# A nanobody against a replication protein A OB domain

The target was a replication protein A OB domain-containing protein from Pteromalinae, possibly represented here by a single domain. The site combined a helix near its C-terminus with neighbouring strands and loops, and the nanobody approached it mainly through CDR2 and CDR3.

Target sequence: MEIDSINSGDFIDIVGIIRNIGEVENIKDDTFVKREVTLKDDLKNELTIVLWNKNAKSFNGNVNDVMSIKAGKVVEYKGIKKVSVLSITILKFNDKSIPEVKRLLKEMIAAKEED

Starting nanobody: QVQLVESGGGSVQAGGSLRLSCAASGNNLGNYVIGWFRQAPGKEREGVAALIWRNDFTYYADSVKGRFTVSLDNAKNTVYLQMNSLKPEDTALYYCAARDISDLLSDSRRRRYKYWGQGTQVTVSA

Here is the predicted structure of the unmutated complex.
């Protein structure tokens, strides 16, 4: 899904593969805690997911997990659209009941040839 | 680096069952796909089943779907291939193999298995 076609402030559902899990950042004299997670899909699209406070500290996904996000909020910072995780946002990892997650897992497991 | 050792092969009558084991050792096993392959004399080696270590997602070739089950025992670092309803055409040397899952977007599309076990023989008599 191309994020640029989606308006800032919209809520969207997203599935992607975790490429990078950023460090927890303390902001404004520890008033806020932030963590950025980078997702990508099988078409090389990348998207930054922003987690706040408890969600940032307690994030327990791993690189190469397939993450699904329900009701993430599209936000924009310095012209770059990102998806912010809110209290209503639901995150799941490797949930095979979601068709797009299953599709990405199938892409990841595909075996073609030795060597 | 990953080392793989298969065991559990043997002879069985058609309709019988066997369970193969693939004992893995190495660092960061959670980053690997474990595949089962087989090769009968005079035939090309073929993929039979695979499992993503981290999340237990599995794949089966059509020829074995419904009869074979792959599973993981994380505590023992061992992947199992449960083979039921065996047929004479399942006779082959069975291998487990491992590849790193991190390159999903490879242009080669050839996610080659780099580490291989020695193989274990399965013989199914009519």

All structures and binding effects described here were computed, and none was measured in a laboratory. Residues are numbered sequentially along each chain, without an antibody numbering scheme. Every substitution was in the nanobody, and each variant was made from and compared with the template, the best design up to that point.

## CDR3 along the helix and strands

R99→K + L105→F left predicted binding about the same. The nanobody's R99 had hydrogen-bonded to the backbone of target M108 and I109, and lysine did a similar job at M108 and A110. At binder position 105, leucine had rested on target K40, whereas phenylalanine only grazed K44. New contacts formed elsewhere, but binder N55 lost its hydrogen bond to target N94. The starting design remained the template.

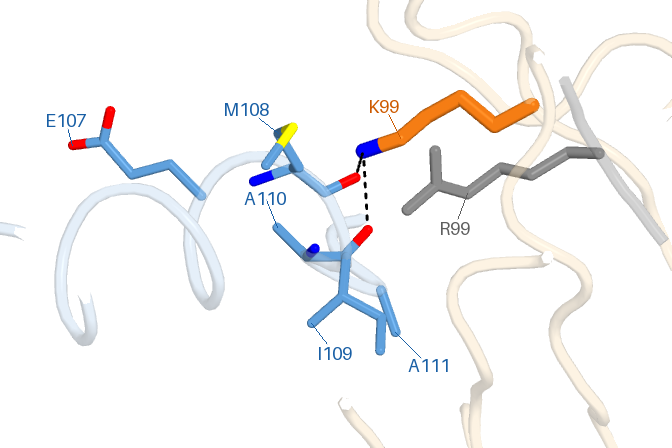
R99→K beside target residues E107 to A111, with the old side chain gray, the new one orange and the target blue. The close-ups each come from a single predicted structure, whose polar contacts are dashed; the text goes by what most predictions agree on, which may be fewer bonds.

I101→Y + L104→M underperformed in silico. Binder I101 had lain against target N64 and M108, and binder L104 against E107 and M108. The variant could not be placed reliably on the target. A bulky tyrosine may have crowded the space around M108, though its effect cannot be separated from the methionine's.

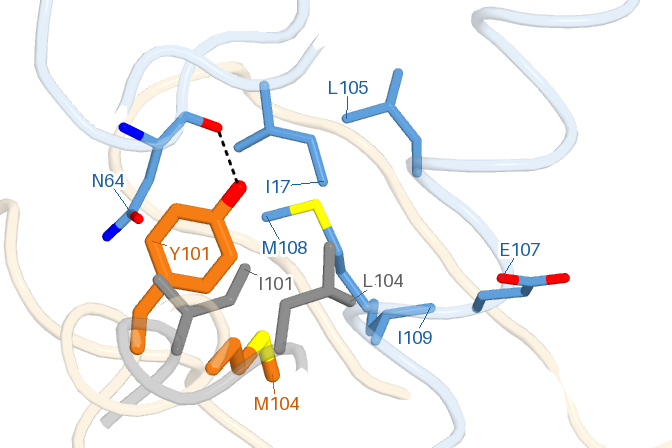
I101→Y + L104→M near target I17, N64, E107 and M108.

L51→I + L104→F + R112→E was predicted to bind far better and became the template. Phenylalanine kept the leucine's contacts with target E107 and M108 and extended to I17 and D42, so the broad ring plausibly covered more of a partly hydrophobic patch. Binder position 51 only brushed target I109, before and after. Position 112 gave up a salt bridge to target E113 and its contacts with E114 to rest against D115, while binder R111 gained a salt bridge to target E107. The gain belongs to the three substitutions together.

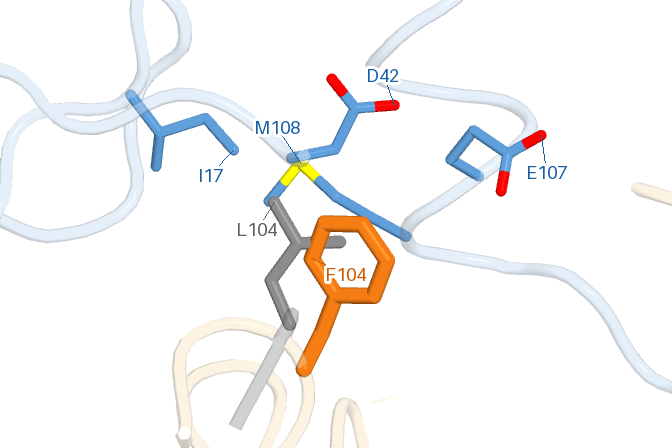
L104→F among target I17, D42, E107 and M108.

## The two loops around the helix

With F57→Q + R111→N, predicted affinity decreased sharply. Binder F57 had spread across target K96, L105, K106 and I109, where a ring suits both the hydrophobic side chains and the aliphatic stems of the lysines. Binder R111 had formed salt bridges with target E107 and E114, which a short, neutral asparagine cannot make. No dependable arrangement of the complex emerged, and either loss could have been responsible.

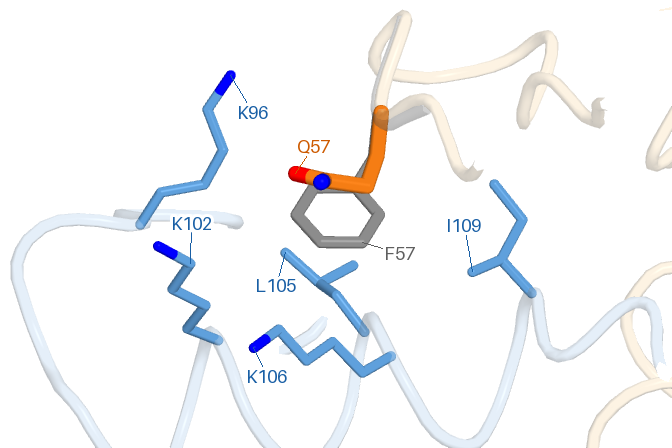
F57→Q near target K96, L105, K106 and I109, with the variant superimposed on the template's pose.

I51→V + N55→K + D107→Y was predicted to be highly damaging. In the template, binder I51 was peripheral, N55 sat against target N94, and D107 made a backbone hydrogen bond to target K44. The variant's position on the target was uncertain. One possibility is that lysine at 55 brought unwelcome length and positive charge close to target K96.

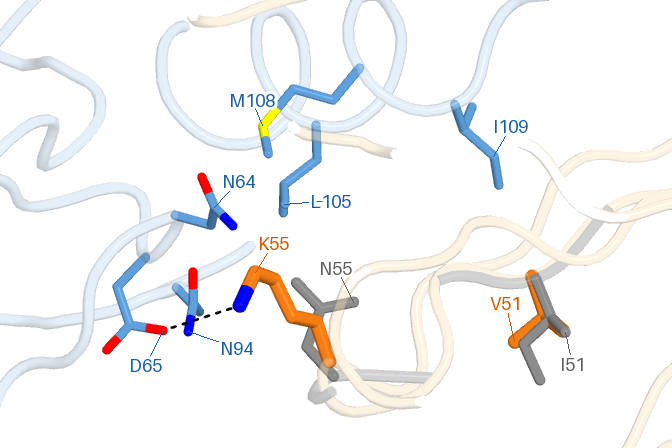
N55→K + I51→V near target N64, D65, N94 and I109.

Predicted binding was weaker for Y59→F + F104→E, and the nanobody shifted on the target. Without its hydroxyl, binder residue 59 kept target I109 but lost A111. Glutamate at 104 left the ring's patch altogether and lay against target K44, while binder L105 moved onto target D42 and M108. A carboxylate was probably a poor match for a surface flanked by the acidic D42 and E107.

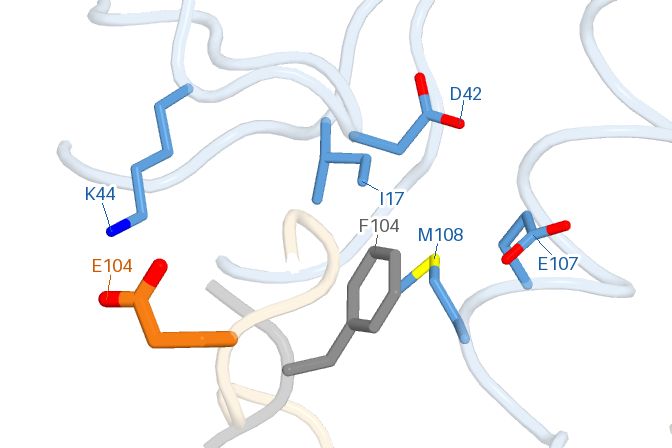
F104→E with target I17, D42, K44, E107 and M108.

R54→K + T58→K + F104→L was predicted to bind much worse, with no convincing model of the complex. Binder R54 had rested on target N62, and T58 had scarcely reached target I109. Returning to leucine at 104 removed the ring that extended to target I17 and D42. That fits a preference for phenylalanine there, but the two lysines may also have contributed.

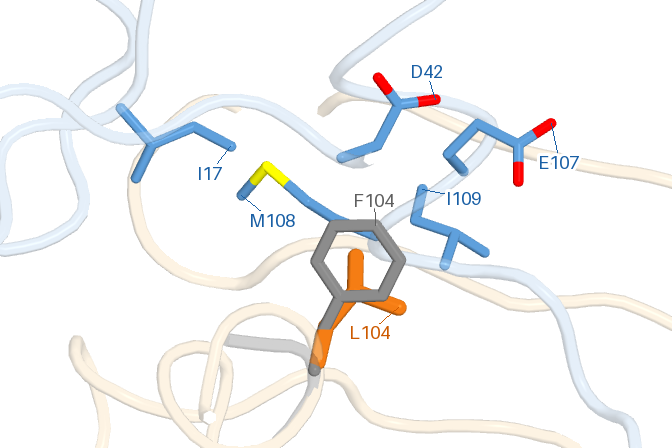
F104→L beside target I17, D42, E107 and M108.

Predicted affinity decreased with I52→N + T58→M + R111→M. Isoleucine at 52 had packed against target I109, which the polar asparagine hardly met, and position 58 stayed marginal. Methionine at 111 kept much of arginine's length, but lost the salt bridges to target E107 and E114 and the hydrogen bond to the E107 backbone. The variant thus gave up both hydrophobic and charged contacts.

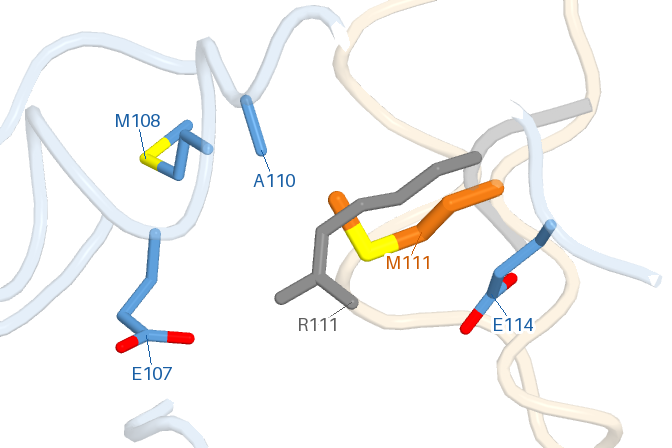
R111→M near target E107, M108, A110 and E114.

## The strand face and the CDR1–CDR2 side

L105→F on its own outperformed the template in silico and replaced it. The binder's leucine had by now settled on target I17 and R19, and phenylalanine kept both while adding K40. A flat ring is well suited to lying over an isoleucine and long basic side chains, which may have outweighed the contacts lost at target K44, A110 and A111. The same substitution had brought no gain alongside R99→K, so its value apparently depended on the surrounding loop.

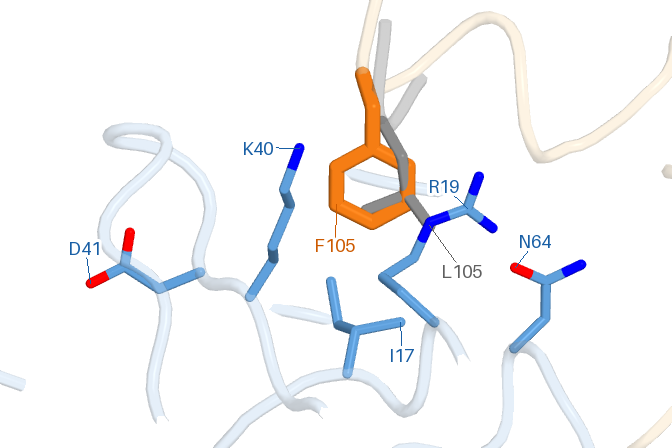
L105→F beside target I17, R19 and K40.

For N31→D + D56→G + F57→V, predicted binding was far weaker. Binder position 31 lost a faint contact with target N64, and position 56 had no lasting partner in either design. Valine at 57 left the target helix and touched N94 instead. The nanobody shifted, bringing its framework residue F37 onto target A111 and K112 while CDR2 lost several contacts. This suggests that the ring at 57 had helped set the orientation.

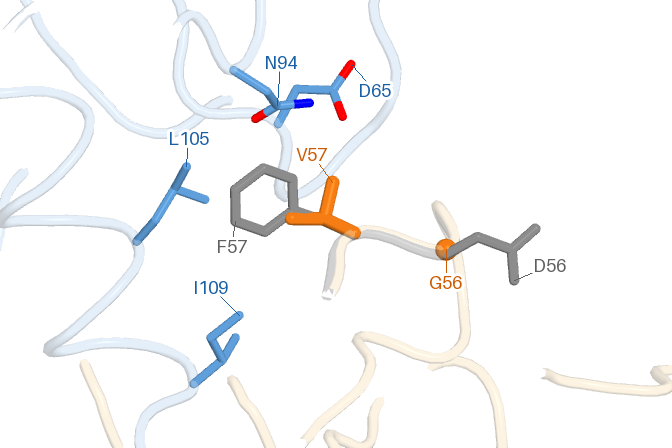
F57→V + D56→G near target D65, N94, L105 and I109, with the earlier binder superimposed on the new pose.

G30→S + T58→Y was predicted to be advantageous and was carried forward as the template. The substituted residues' own contacts do not explain why: position 30 had no steady partner, and tyrosine at 58 only skimmed target I109, as threonine had. The gains were elsewhere in CDR2, where I52 reached target L105, R54 reached N64, and N55 hydrogen-bonded to the N64 backbone. Binder F104 lost target I17. The pair may have acted indirectly, by adjusting how the loops sat.

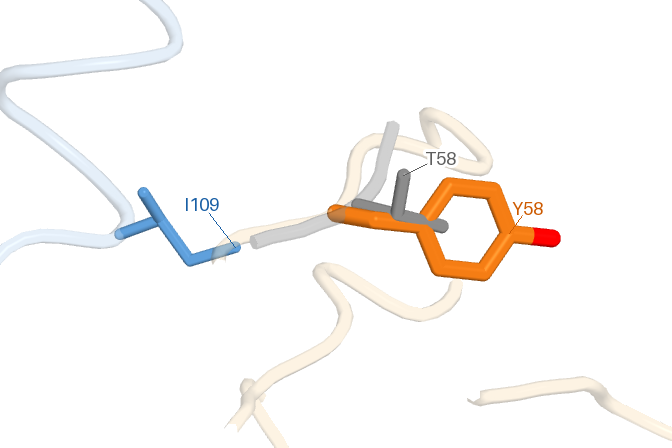
T58→Y next to target I109.

## CDR2 between the helix and the polar rim

R54→N + N55→L underperformed by a wide margin in silico. Binder R54 had lain along target N62 and N64 and formed a salt bridge with D65, whereas the shorter, neutral asparagine only grazed V63 and D65. Binder N55 had hydrogen-bonded to target N64, N94 and K96. Leucine, similar in size but without a polar side chain, merely rested on D65. This rim seems to call for polar partners.

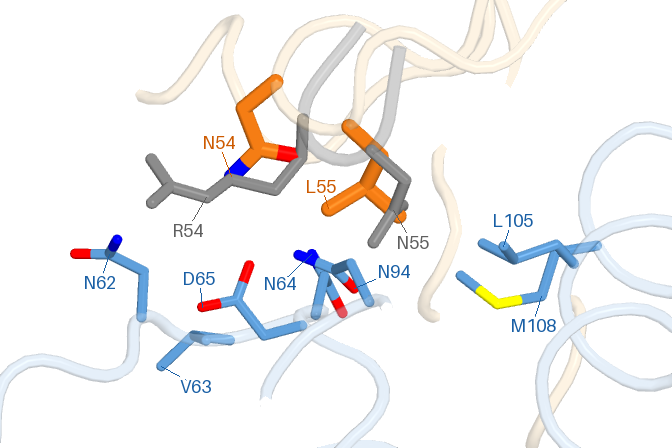
N55→L + R54→N near target N62, N64, D65 and N94.

N55→D + F57→I was also predicted to bind far worse. Aspartate has asparagine's shape but cannot donate a side-chain hydrogen bond, and it made no lasting contact, perhaps repelled by target D65. Isoleucine at 57 touched target N94 and I109 but lost K96, K102, L105 and K106. The nanobody shifted, again bringing its F37 onto the target's tail.

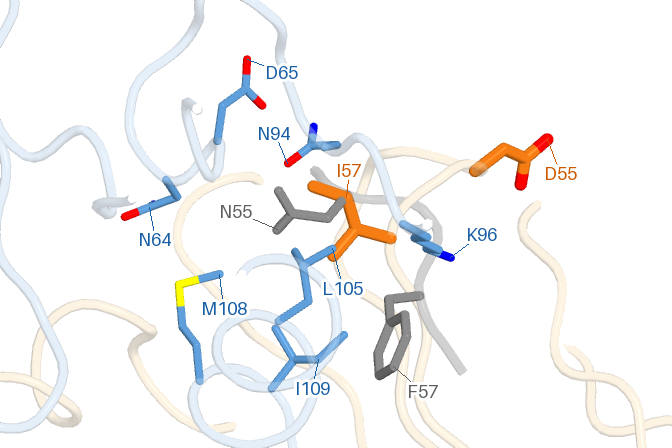
F57→I + N55→D near target D65, N94, K96, L105 and I109.

Predicted affinity fell steeply with I52→T + F57→M. Binder I52 had covered target L105, M108 and I109, and the smaller threonine retained only I109. Methionine at 57 kept target K96, L105 and K106 but lost K102 and I109. Both substitutions reduced coverage of the helix's hydrophobic face, a likely reason for the decline.

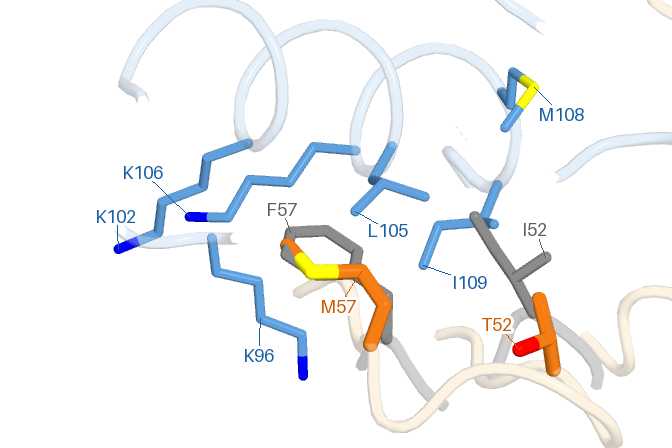
F57→M + I52→T against target K96, L105, K106, M108 and I109.

## The helix face and its flanks

I52→R + F104→Y + Y113→R was predicted to be very damaging, and the variant found no reliable placement. Arginine at 52 put a long, charged side chain where isoleucine had met target L105, M108 and I109. Tyrosine added a hydroxyl to the ring beside target D42, E107 and M108, while binder Y113 had been only marginally involved. The arginine at 52 is a natural suspect, so this says little about tyrosine at 104.

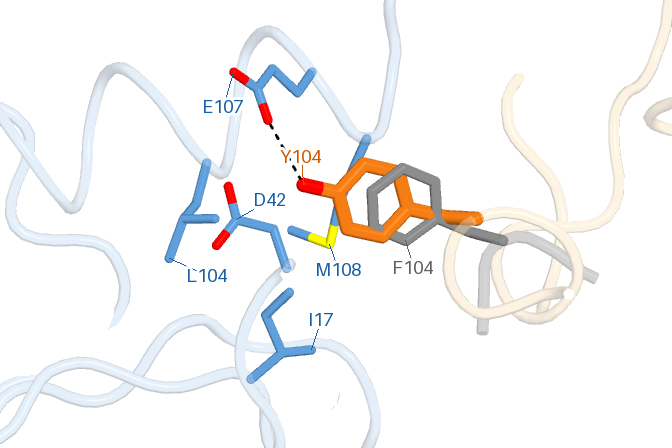
F104→Y near target I17, D42, E107 and M108.

I52→D alone made predicted binding much weaker, leaving the nanobody without a well-defined position. A short, charged side chain had replaced the isoleucine facing target L105, M108 and I109, none of which offers a side-chain partner for a carboxylate. The loss here traces to position 52, and it agrees with the declines in the variants carrying asparagine, threonine or arginine there. Hydrophobic bulk appears to be what this spot needs.

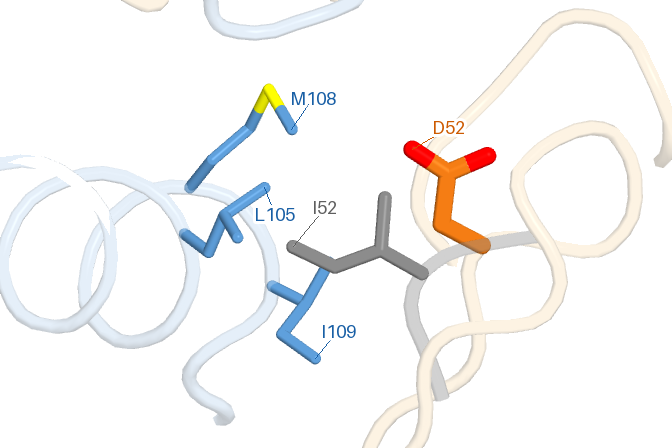
I52→D facing target L105, M108 and I109.

N55→E + F57→Y + F105→Q was predicted to bind considerably worse, and its contacts could not be assigned with confidence. Glutamate replaced the asparagine that had hydrogen-bonded to the target's rim, and glutamine removed the ring from target I17, R19 and K40. Tyrosine preserved an aromatic side chain over the helix, but the other changes obscured whether its hydroxyl could be accommodated.

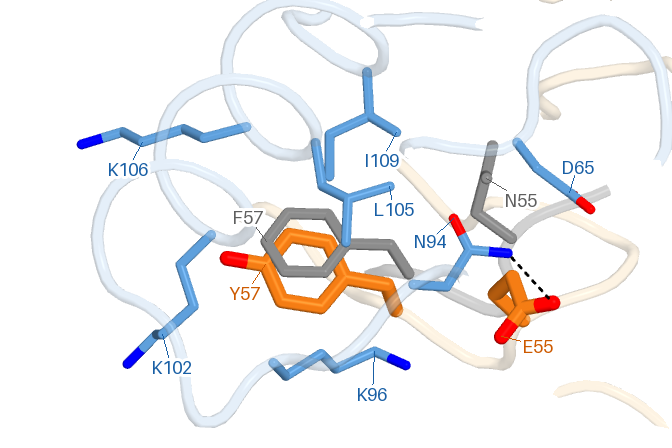
F57→Y + N55→E near target D65, N94, K96, L105 and I109.

N31→M + F57→N strongly underperformed in silico. Methionine traded binder N31's hydrogen bond to target N64 for contact with V63. Asparagine at 57 hydrogen-bonded to the backbone of target L105 and still touched I109, but lost K96, K102 and K106. Binder I52, R54 and N55 lost contacts too. The new hydrogen bond was apparently no substitute for the ring's broad coverage.

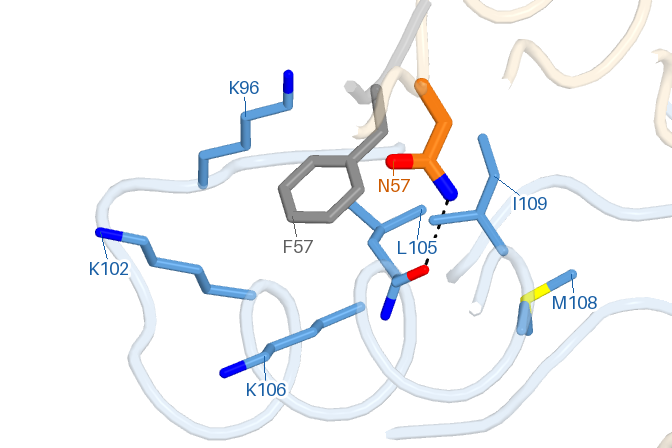
F57→N against target K96, K102, L105, K106 and I109.

## What the target asks of a binder

The best design overall carried G30→S + L51→I + T58→Y + L104→F + L105→F + R112→E. It was predicted to bind far better than the starting nanobody, and its interface was modelled with confidence.

Final nanobody: QVQLVESGGGSVQAGGSLRLSCAASGNNLSNYVIGWFRQAPGKEREGVAAIIWRNDFYYYADSVKGRFTVSLDNAKNTVYLQMNSLKPEDTALYYCAARDISDFFSDSRRREYKYWGQGTQVTVSA

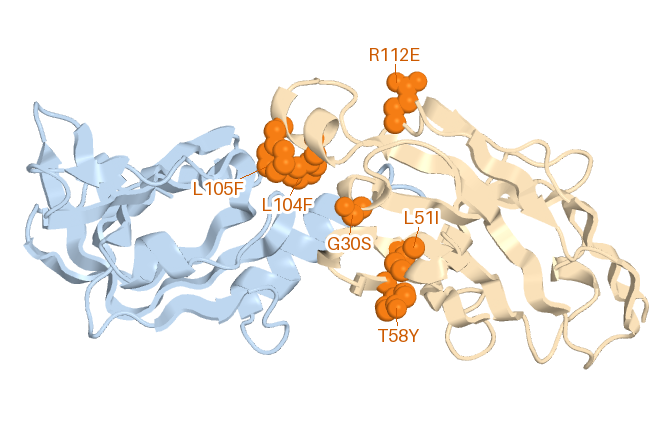
The whole final complex, with the target pale blue, the nanobody pale orange and the side chains that differ from the start as orange spheres.

The predictions favor hydrophobic coverage of the target's helix face at L105, M108 and I109. Binder I52 and F57 were central to it, supported by A50, Y59 and I101. The evidence for a hydrophobic residue at 52 is the most direct. Every variant that replaced F57 was predicted to bind far worse, although each also carried other substitutions.

In CDR3, the predictions favor phenylalanine at 104, against target D42, E107 and M108, and at 105, over target I17, R19 and K40. Only the benefit at 105 was shown in isolation, and that was with F104 already present.

Around this core, the models favor specific polar partners: binder N55 for target N64, N94 and K96, R54 for target D65, and R111 for target E107. Binder R99 supplied hydrogen bonds to the backbone at the end of the helix, a role lysine could apparently also fill.

The changes to avoid, on these predictions, are polar or charged residues at 52, loss of the rings at 57, 104 or 105, replacement of N55 with a charged or hydrophobic side chain, and removal of the arginines at 54 and 111.